# Single changes to a nanobody modelled against a UPF0235 protein

The target was HXX20_03165, a UPF0235 protein from an unclassified Chloroflexota bacterium, possibly represented here by one domain. Its site comprised a strand, the loop leading into it, nearby helices and the C-terminal tail. All structures and effects on binding came from computational prediction, with no laboratory testing.

Target sequence: MMNEDVIQADSGGVTLKVRVAPRSAKNGVAGLVEGALKITLTAPPVDGAANEALIETLAKLCRLRKSDITILSGHTARQKRVRLAGANLEKVKKALGLN

Starting nanobody sequence: EVQLVESGGGLVQAGGSLRLSCAASGRIDSSLYIGWFRQAPGKERTFVARIFGGDGSTYYADSVKGRFTISRDNAKNTVYLQMNSLKPEDTAIYYCAAWFIDADGGREYYWGQGTQVTVSS

Computed backbone of the complex, before any changes:
């Protein structure tokens, strides 16, 4: 339930359940919180800035283009579902500390 | 900054048990991963187990699943590795480590000095 709810894959890519923590010291991964992958962001807790920072942070960590990353739900919430189009499950797990 | 000191290593017969401790100083209840790596003679350092300092979620290498248990005592700021059903191939120097996953700076590790575990047959 927990790790499987956090990250799921199909033939088209990977979907993540994330919880953003804005106004943090670093852009990175900070483990699991309530079944979501905690992503710290230096950006302020303003939805547009935080969402842009989330996409950029995931692109850097997973070595994807920003255009491959789409927020599917939770645009105004701390907990979000995010799509990584074309991403490989095992590479994403390694990049995000889920292995 | 995190400083780590391992203890609890020693010589044990195959099938026996040991508990390793990693005492941490500084703030380890933050966004850090904390865990154990090991290095057998002539081999590279390999992952054993980790626990997340926030929610306590755990992850284990396949070679130790079911035999080793990682846990944390927040009050003592200490992480433990309970090693049961030990085998000679578990012989190694065991290192405690703490790390972040940082998009801009990569994965930074803080390492302890290591503690020797020797499993005799």
């Amino acid at each position: 339930m927990m790790n499987e709810d956090v990250i799921q894959a199909d033939s088209g890519g990977v979907t993540l359940k994330v919880r953003v923590a804005p106004r943090s010291a670093k852009n990175g991964v900070a483990g699991l919180v309530e079944g979501a992958l905690k992503i710290t962001l230096t950006a302020p807790p303003v939805d547009g800035a935080a969402n842009e920072a989330l996409i950029e942070t995931l692109a850097k960590l997973c070595r994807l283009r920003k255009s491959d990353i789409t927020i599917l739900s939770g645009h105004t919430a701390r907990q979000k579902r995010v799509r990584l189009a074309g991403a490989n499950l095992e590479k994403v797990k390694k990049a995000l500390g889920l292995n | 900054e995190v400083q780590l000191v391992e203890s609890g290593g020693g010589l044990v017969q195959a099938g026996g048990s040991l508990r390793l401790s990693c005492a941490a100083s500084g703030r380890i209840d933050s966004s850090l991963y904390i865990g154990w790596f090991r290095q057998a003679p002539g081999k590279e350092r390999t992952f054993v187990a980790r626990i997340f300092g926030g929610d306590g979620s755990t992850y284990y290498a396949d070679s130790v699943k079911g035999r080793f248990t990682i846990s944390r005592d927040n009050a003592k700021n200490t992480v433990y590795l309970q090693m049961n059903s030990l085998k000679p191939e578990d012989t190694a120097i065991y290192y405690c480590a703490a790390w972040f996953i940082d998009a801009d700076g990569g994965r930074e590790y803080y390492w302890g000095q290591g503690t020797q575990v020797t499993v005799s047959s």

Residues were numbered sequentially along each chain, without an antibody numbering scheme. Each mutant was made from the current lead, the best design up to that point, and compared with it.

## CDR3 along the target strand

Phe100Tyr added a hydroxyl to a binder ring that grazed target Lys26. The mutant was predicted to be the weaker binder. It could not be placed reliably, and the slight original contact did not explain the loss.

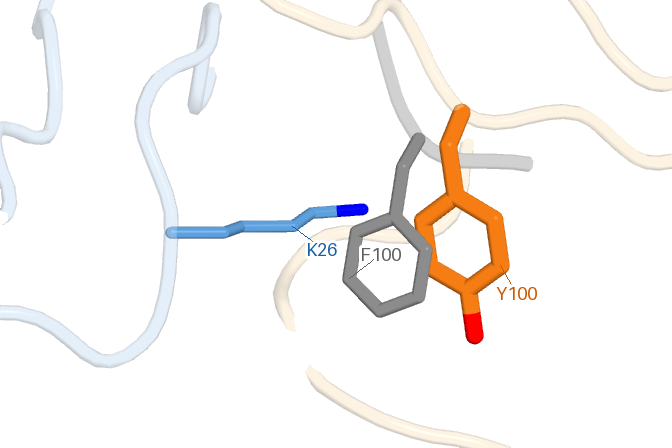
Phe100Tyr beside target Lys26, with the old side chain in gray, the new one in orange and target residues in blue. Here and below, any dashes link polar atoms that lie close in one sampled model; the description keeps to bonds found in a majority of the models.

Ala103Leu enlarged a residue that lay against target Asn27 and Leu61 and formed a main-chain hydrogen bond with Asn27. With this change, predicted binding went down. No dependable pose emerged, perhaps because leucine was too bulky for so close an approach.

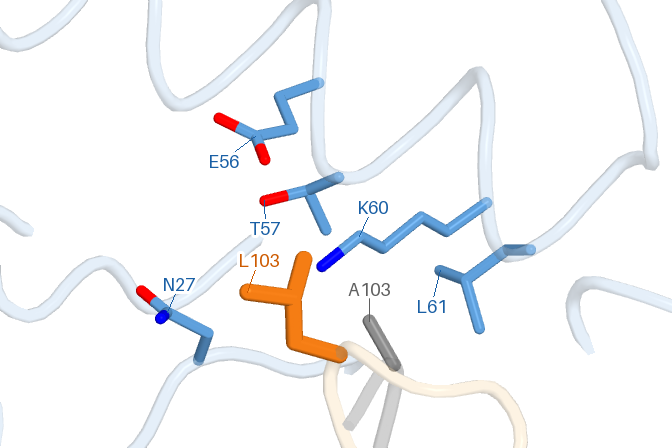
Ala103Leu with target Asn27, Thr57, Lys60 and Leu61.

Ile101Leu altered a residue that rested on target Val29 and hydrogen-bonded to it, backbone to backbone. The nanobody was now expected to bind less readily. Its position became uncertain; isoleucine's β-branching may have better suited the extended conformation needed for strand pairing.

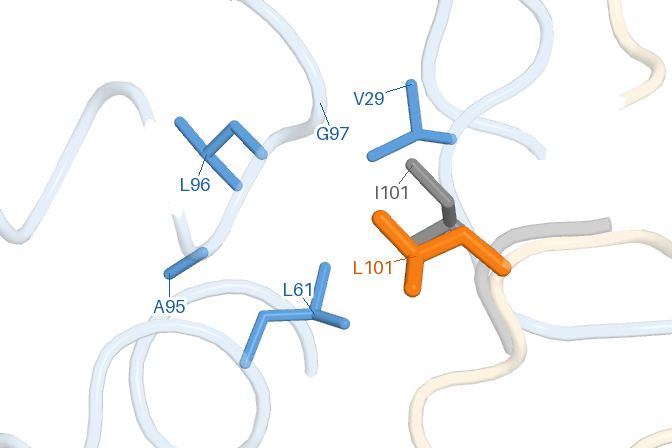
Ile101Leu with target Val29, Leu61, Ala95 and Leu96.

Ala103Pro replaced the alanine paired with target Asn27. The modelled interaction was weaker than that of the current lead, and no convincing pose was found. Proline lacks an amide hydrogen and restricts the backbone, so this position, like the leucine result suggested, seemed to need a small residue that left the pairing undisturbed.

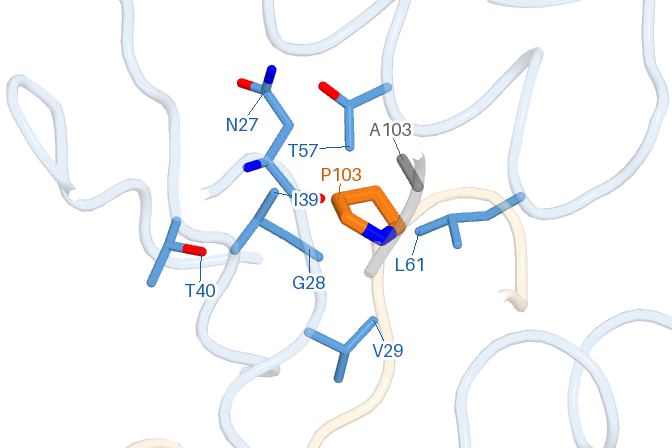
Ala103Pro overlaid on the earlier pose, with target Asn27, Gly28, Val29 and Leu61.

## CDR2 and CDR1 at the strand and tail

Arg50Asn shortened and neutralized a CDR2 side chain that just reached Gly97 in the target's tail. Computed binding fell. The complex was poorly defined, possibly because arginine's reach or charge had mattered.

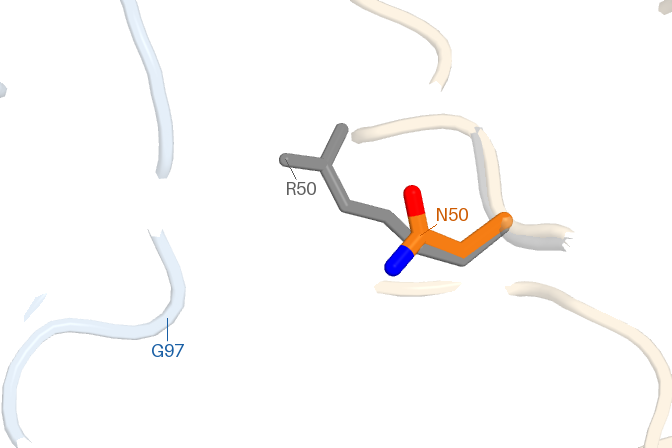
Arg50Asn overlaid on the earlier pose, with target Gly97.

Ser31Glu introduced a longer, acidic side chain where CDR1 brushed target Ala30. This mutant was predicted to bind more weakly than the current lead. It had no trustworthy pose, and a carboxylate may have been hard to accommodate so near the strand.

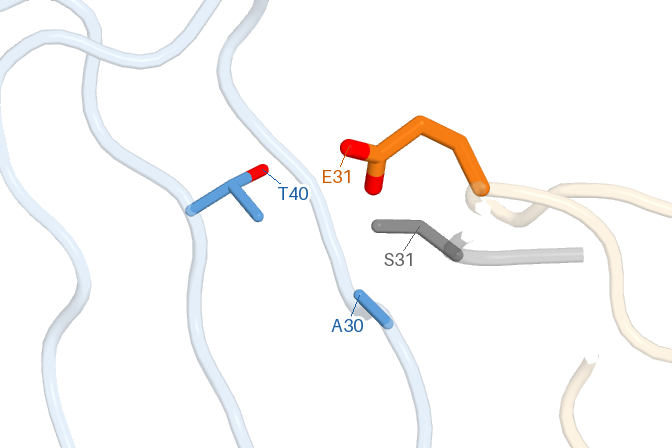
Ser31Glu with target Ala30 and Thr40.

Phe52His changed the CDR2 ring that covered target Ala30 and Gly31. Once it was applied, predicted binding declined. The placement was unreliable, suggesting that a smaller, polar ring suited this patch less well.

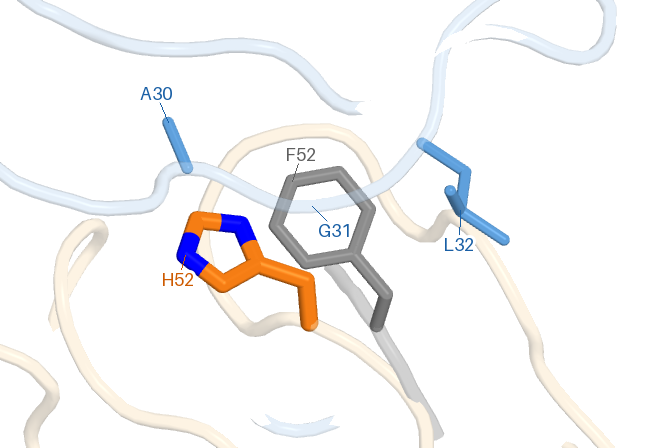
Phe52His with target Ala30, Gly31 and Leu32.

Arg50Gln put a neutral amide in place of the arginine near target Gly97. The mutant probably bound less readily in the model, although this outcome was less certain. As with asparagine, no clear pose emerged, consistent with a need for length or positive charge.

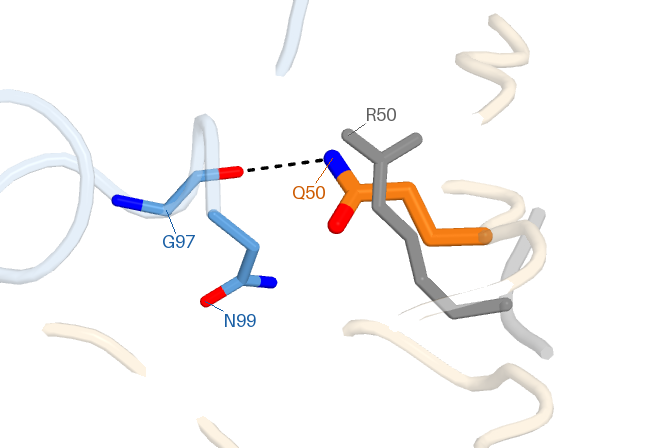
Arg50Gln with target Gly97 and Asn99.

Asp55Thr removed a CDR2 charge in glancing contact with target Leu32 and Val33. Carrying it, the nanobody formed a weaker predicted interaction. Its orientation was unresolved, and those marginal contacts offered no explanation.

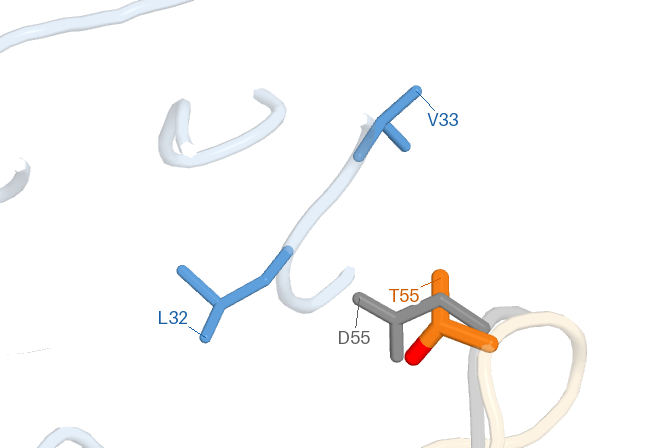
Asp55Thr overlaid on the earlier pose, with target Leu32 and Val33.

Phe52Lys exchanged the ring over target Ala30 and Gly31 for a flexible, charged chain. Predicted binding dropped, again without a credible pose. Together with the histidine mutant, this suggested that the patch preferred a broad, nonpolar face.

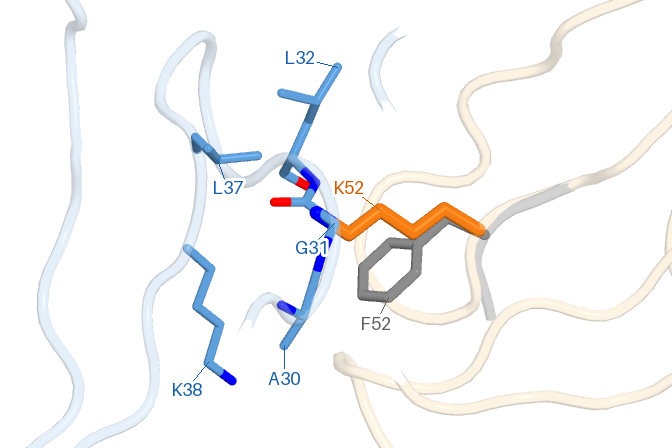
Phe52Lys overlaid on the earlier pose, with target Ala30, Gly31, Leu32 and Lys38.

## Charged and aromatic positions in CDR3 and CDR1

Asp102Gly removed a CDR3 side chain that lightly touched target Lys26, Asn27, Gly28 and Leu61. The mutant was predicted to be much the stronger binder and became the current lead. Glycine kept all these light contacts except Lys26, and binder Leu32 gained a main-chain hydrogen bond with target Ala30. Shedding bulk and charge between the backbone-paired binder residues Ile101 and Ala103, or gaining flexibility there, may have let the loops settle against the strand.

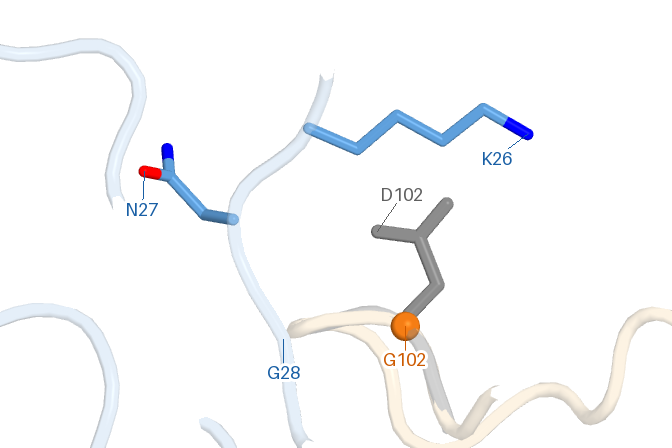
Asp102Gly with target Lys26, Asn27 and Gly28.

Asp29Glu, made on this new lead, lengthened the CDR1 residue that formed a salt bridge with target Lys38. With this change, predicted binding went down sharply. No reliable pose remained despite the conserved charge, implying that the carboxylate's exact position mattered.

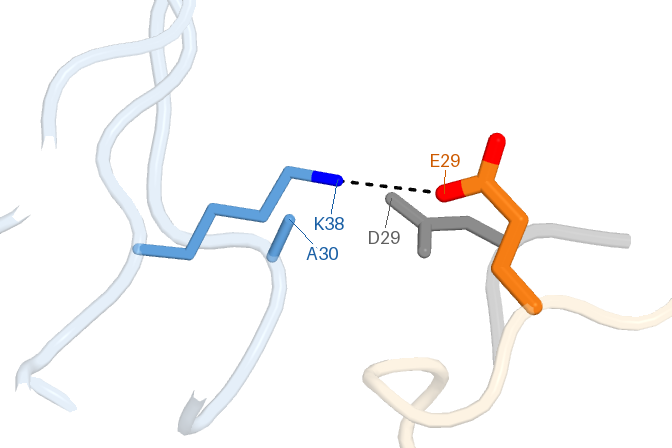
Asp29Glu with target Ala30 and Lys38.

Tyr33Trp enlarged a CDR1 ring that lay against target Val29, Ala30, Gly31 and Gly97 and hydrogen-bonded to the backbone of Leu96. The nanobody was now expected to bind far less readily. It could not be positioned with confidence, plausibly because the indole crowded the space between strand and tail.

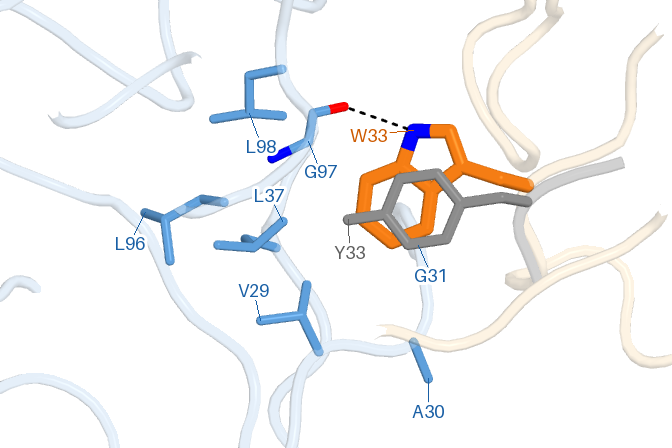
Tyr33Trp with target Val29, Ala30, Gly31, Leu96 and Gly97.

Arg107Tyr replaced a CDR3 arginine that only skimmed target Lys94 in the current lead. The modelled interaction was much weaker and its geometry uncertain. So slight a contact did not account for a loss of this size.

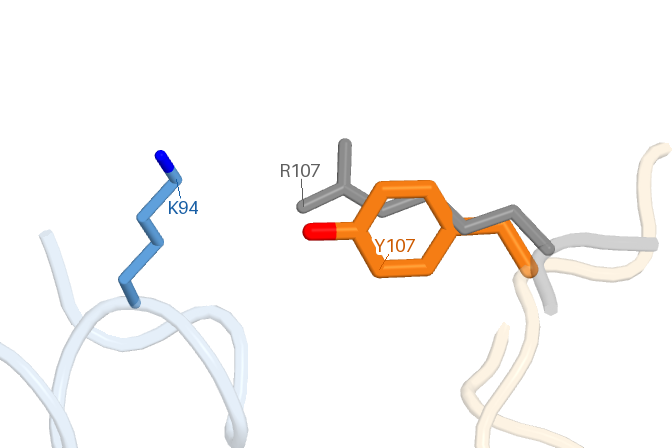
Arg107Tyr overlaid on the earlier pose, with target Lys94.

## CDR2 and CDR1 near the target's termini

Ser57His enlarged a CDR2 residue that had no persistent contact with the target. Computed binding decreased. The histidine settled against target Asn3, but reaching the presumably mobile N-terminus apparently did not offset the cost of the change.

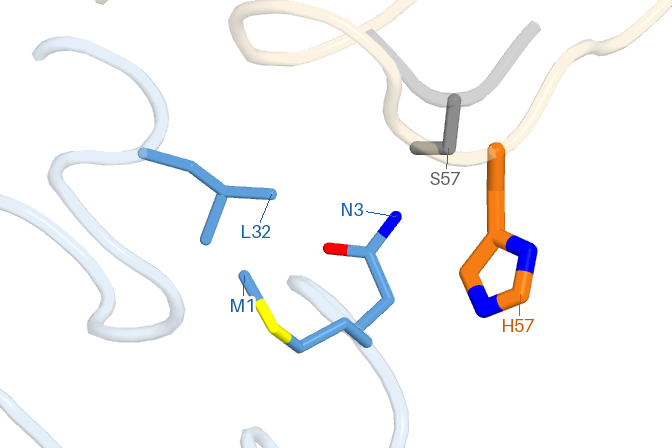
Ser57His with target Met1, Asn3 and Leu32.

Tyr33Phe removed the hydroxyl from the binder residue that spanned target Val29 to Gly31 and Gly97 and bonded to the Leu96 backbone. The mutant was predicted to be the stronger binder and became the current lead, retaining Gly102. The ring kept its packing, but the Leu96 bond disappeared, as did one from binder Ser31 to the target Ala30 backbone. Given the tryptophan result, reduced bulk may have been worth more than these bonds.

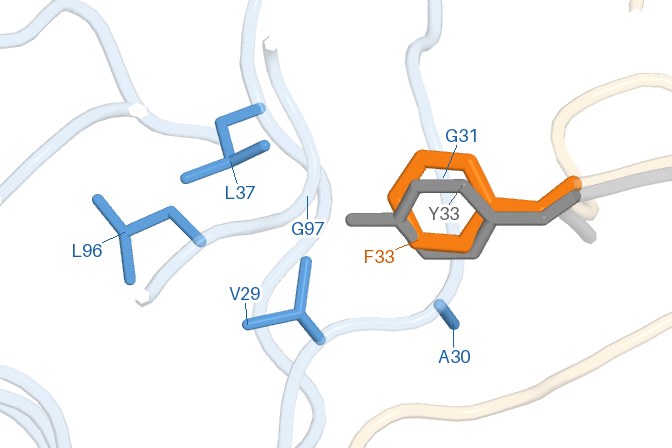
Tyr33Phe with target Val29, Ala30, Gly31, Leu96 and Gly97.

Phe33Pro then removed the aromatic ring lying against target Val29, Ala30, Gly31 and Gly97. With it, predicted binding went up, and the change was kept. Proline only grazed Gly31. Elsewhere, binder Ser31 regained its bond to the Ala30 backbone while losing its packing against target Val33, and binder Phe52 and Tyr59 gained packing against target Gly31 and Asn99, respectively. Across this position's variants, less bulk seemed to let neighboring residues fit better, although proline may also have stiffened CDR1.

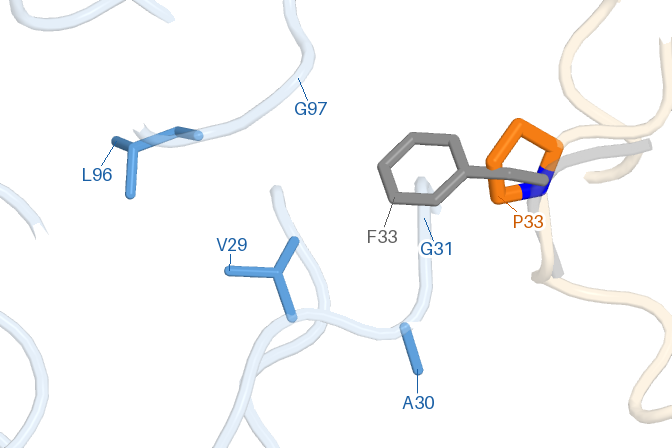
Phe33Pro with target Val29, Ala30, Gly31, Leu96 and Gly97.

## The interface as a whole

The best design carried Tyr33Pro + Asp102Gly. It was predicted to bind far better than the starting nanobody, with a confidently modelled interface.

Final nanobody sequence: EVQLVESGGGLVQAGGSLRLSCAASGRIDSSLPIGWFRQAPGKERTFVARIFGGDGSTYYADSVKGRFTISRDNAKNTVYLQMNSLKPEDTAIYYCAAWFIGADGGREYYWGQGTQVTVSS

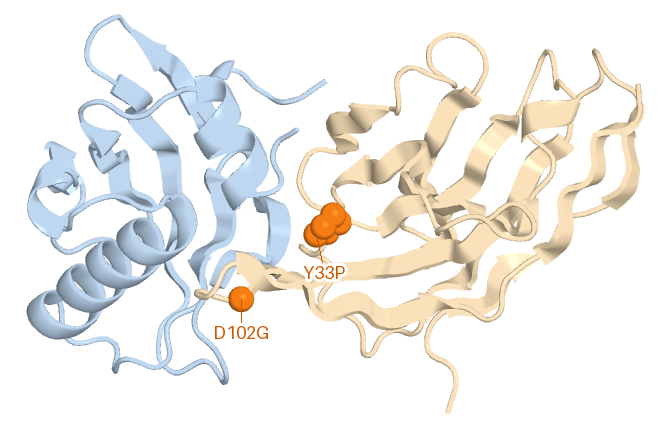
The final complex, with the target in pale blue, the binder in pale orange and side chains differing from the start as orange spheres.

The predictions favored a binder that followed the target's backbone closely. In the final model, binder Ala103, Ile101 and Ser31 formed main-chain hydrogen bonds with target Asn27, Val29 and Leu32, respectively. The preferred residues were alanine at 103, β-branched isoleucine at 101 and small serine at 31, with glycine at 102 and compact proline at 33.

Nonpolar rings were favored beside this pairing: binder Phe100 covered target Lys26 through Ala30 and Thr40, while binder Phe52 lay against target Gly31, Leu32 and Leu98. Binder Asp29 formed a salt bridge with target Lys38 and appeared to need its short length, and binder Arg50 reached the backbone of target Asn99. Binder Glu108, which paired with target Lys26, and Tyr59, which rested on Asn99, were never varied.

The predictions disfavored added bulk at binder positions 29, 31, 33, 57 and 103, proline at 103, and more polar replacements for Phe52 or Phe100. They also favored keeping Arg50, Asp55 and Arg107, even though these had touched the target only lightly when changed.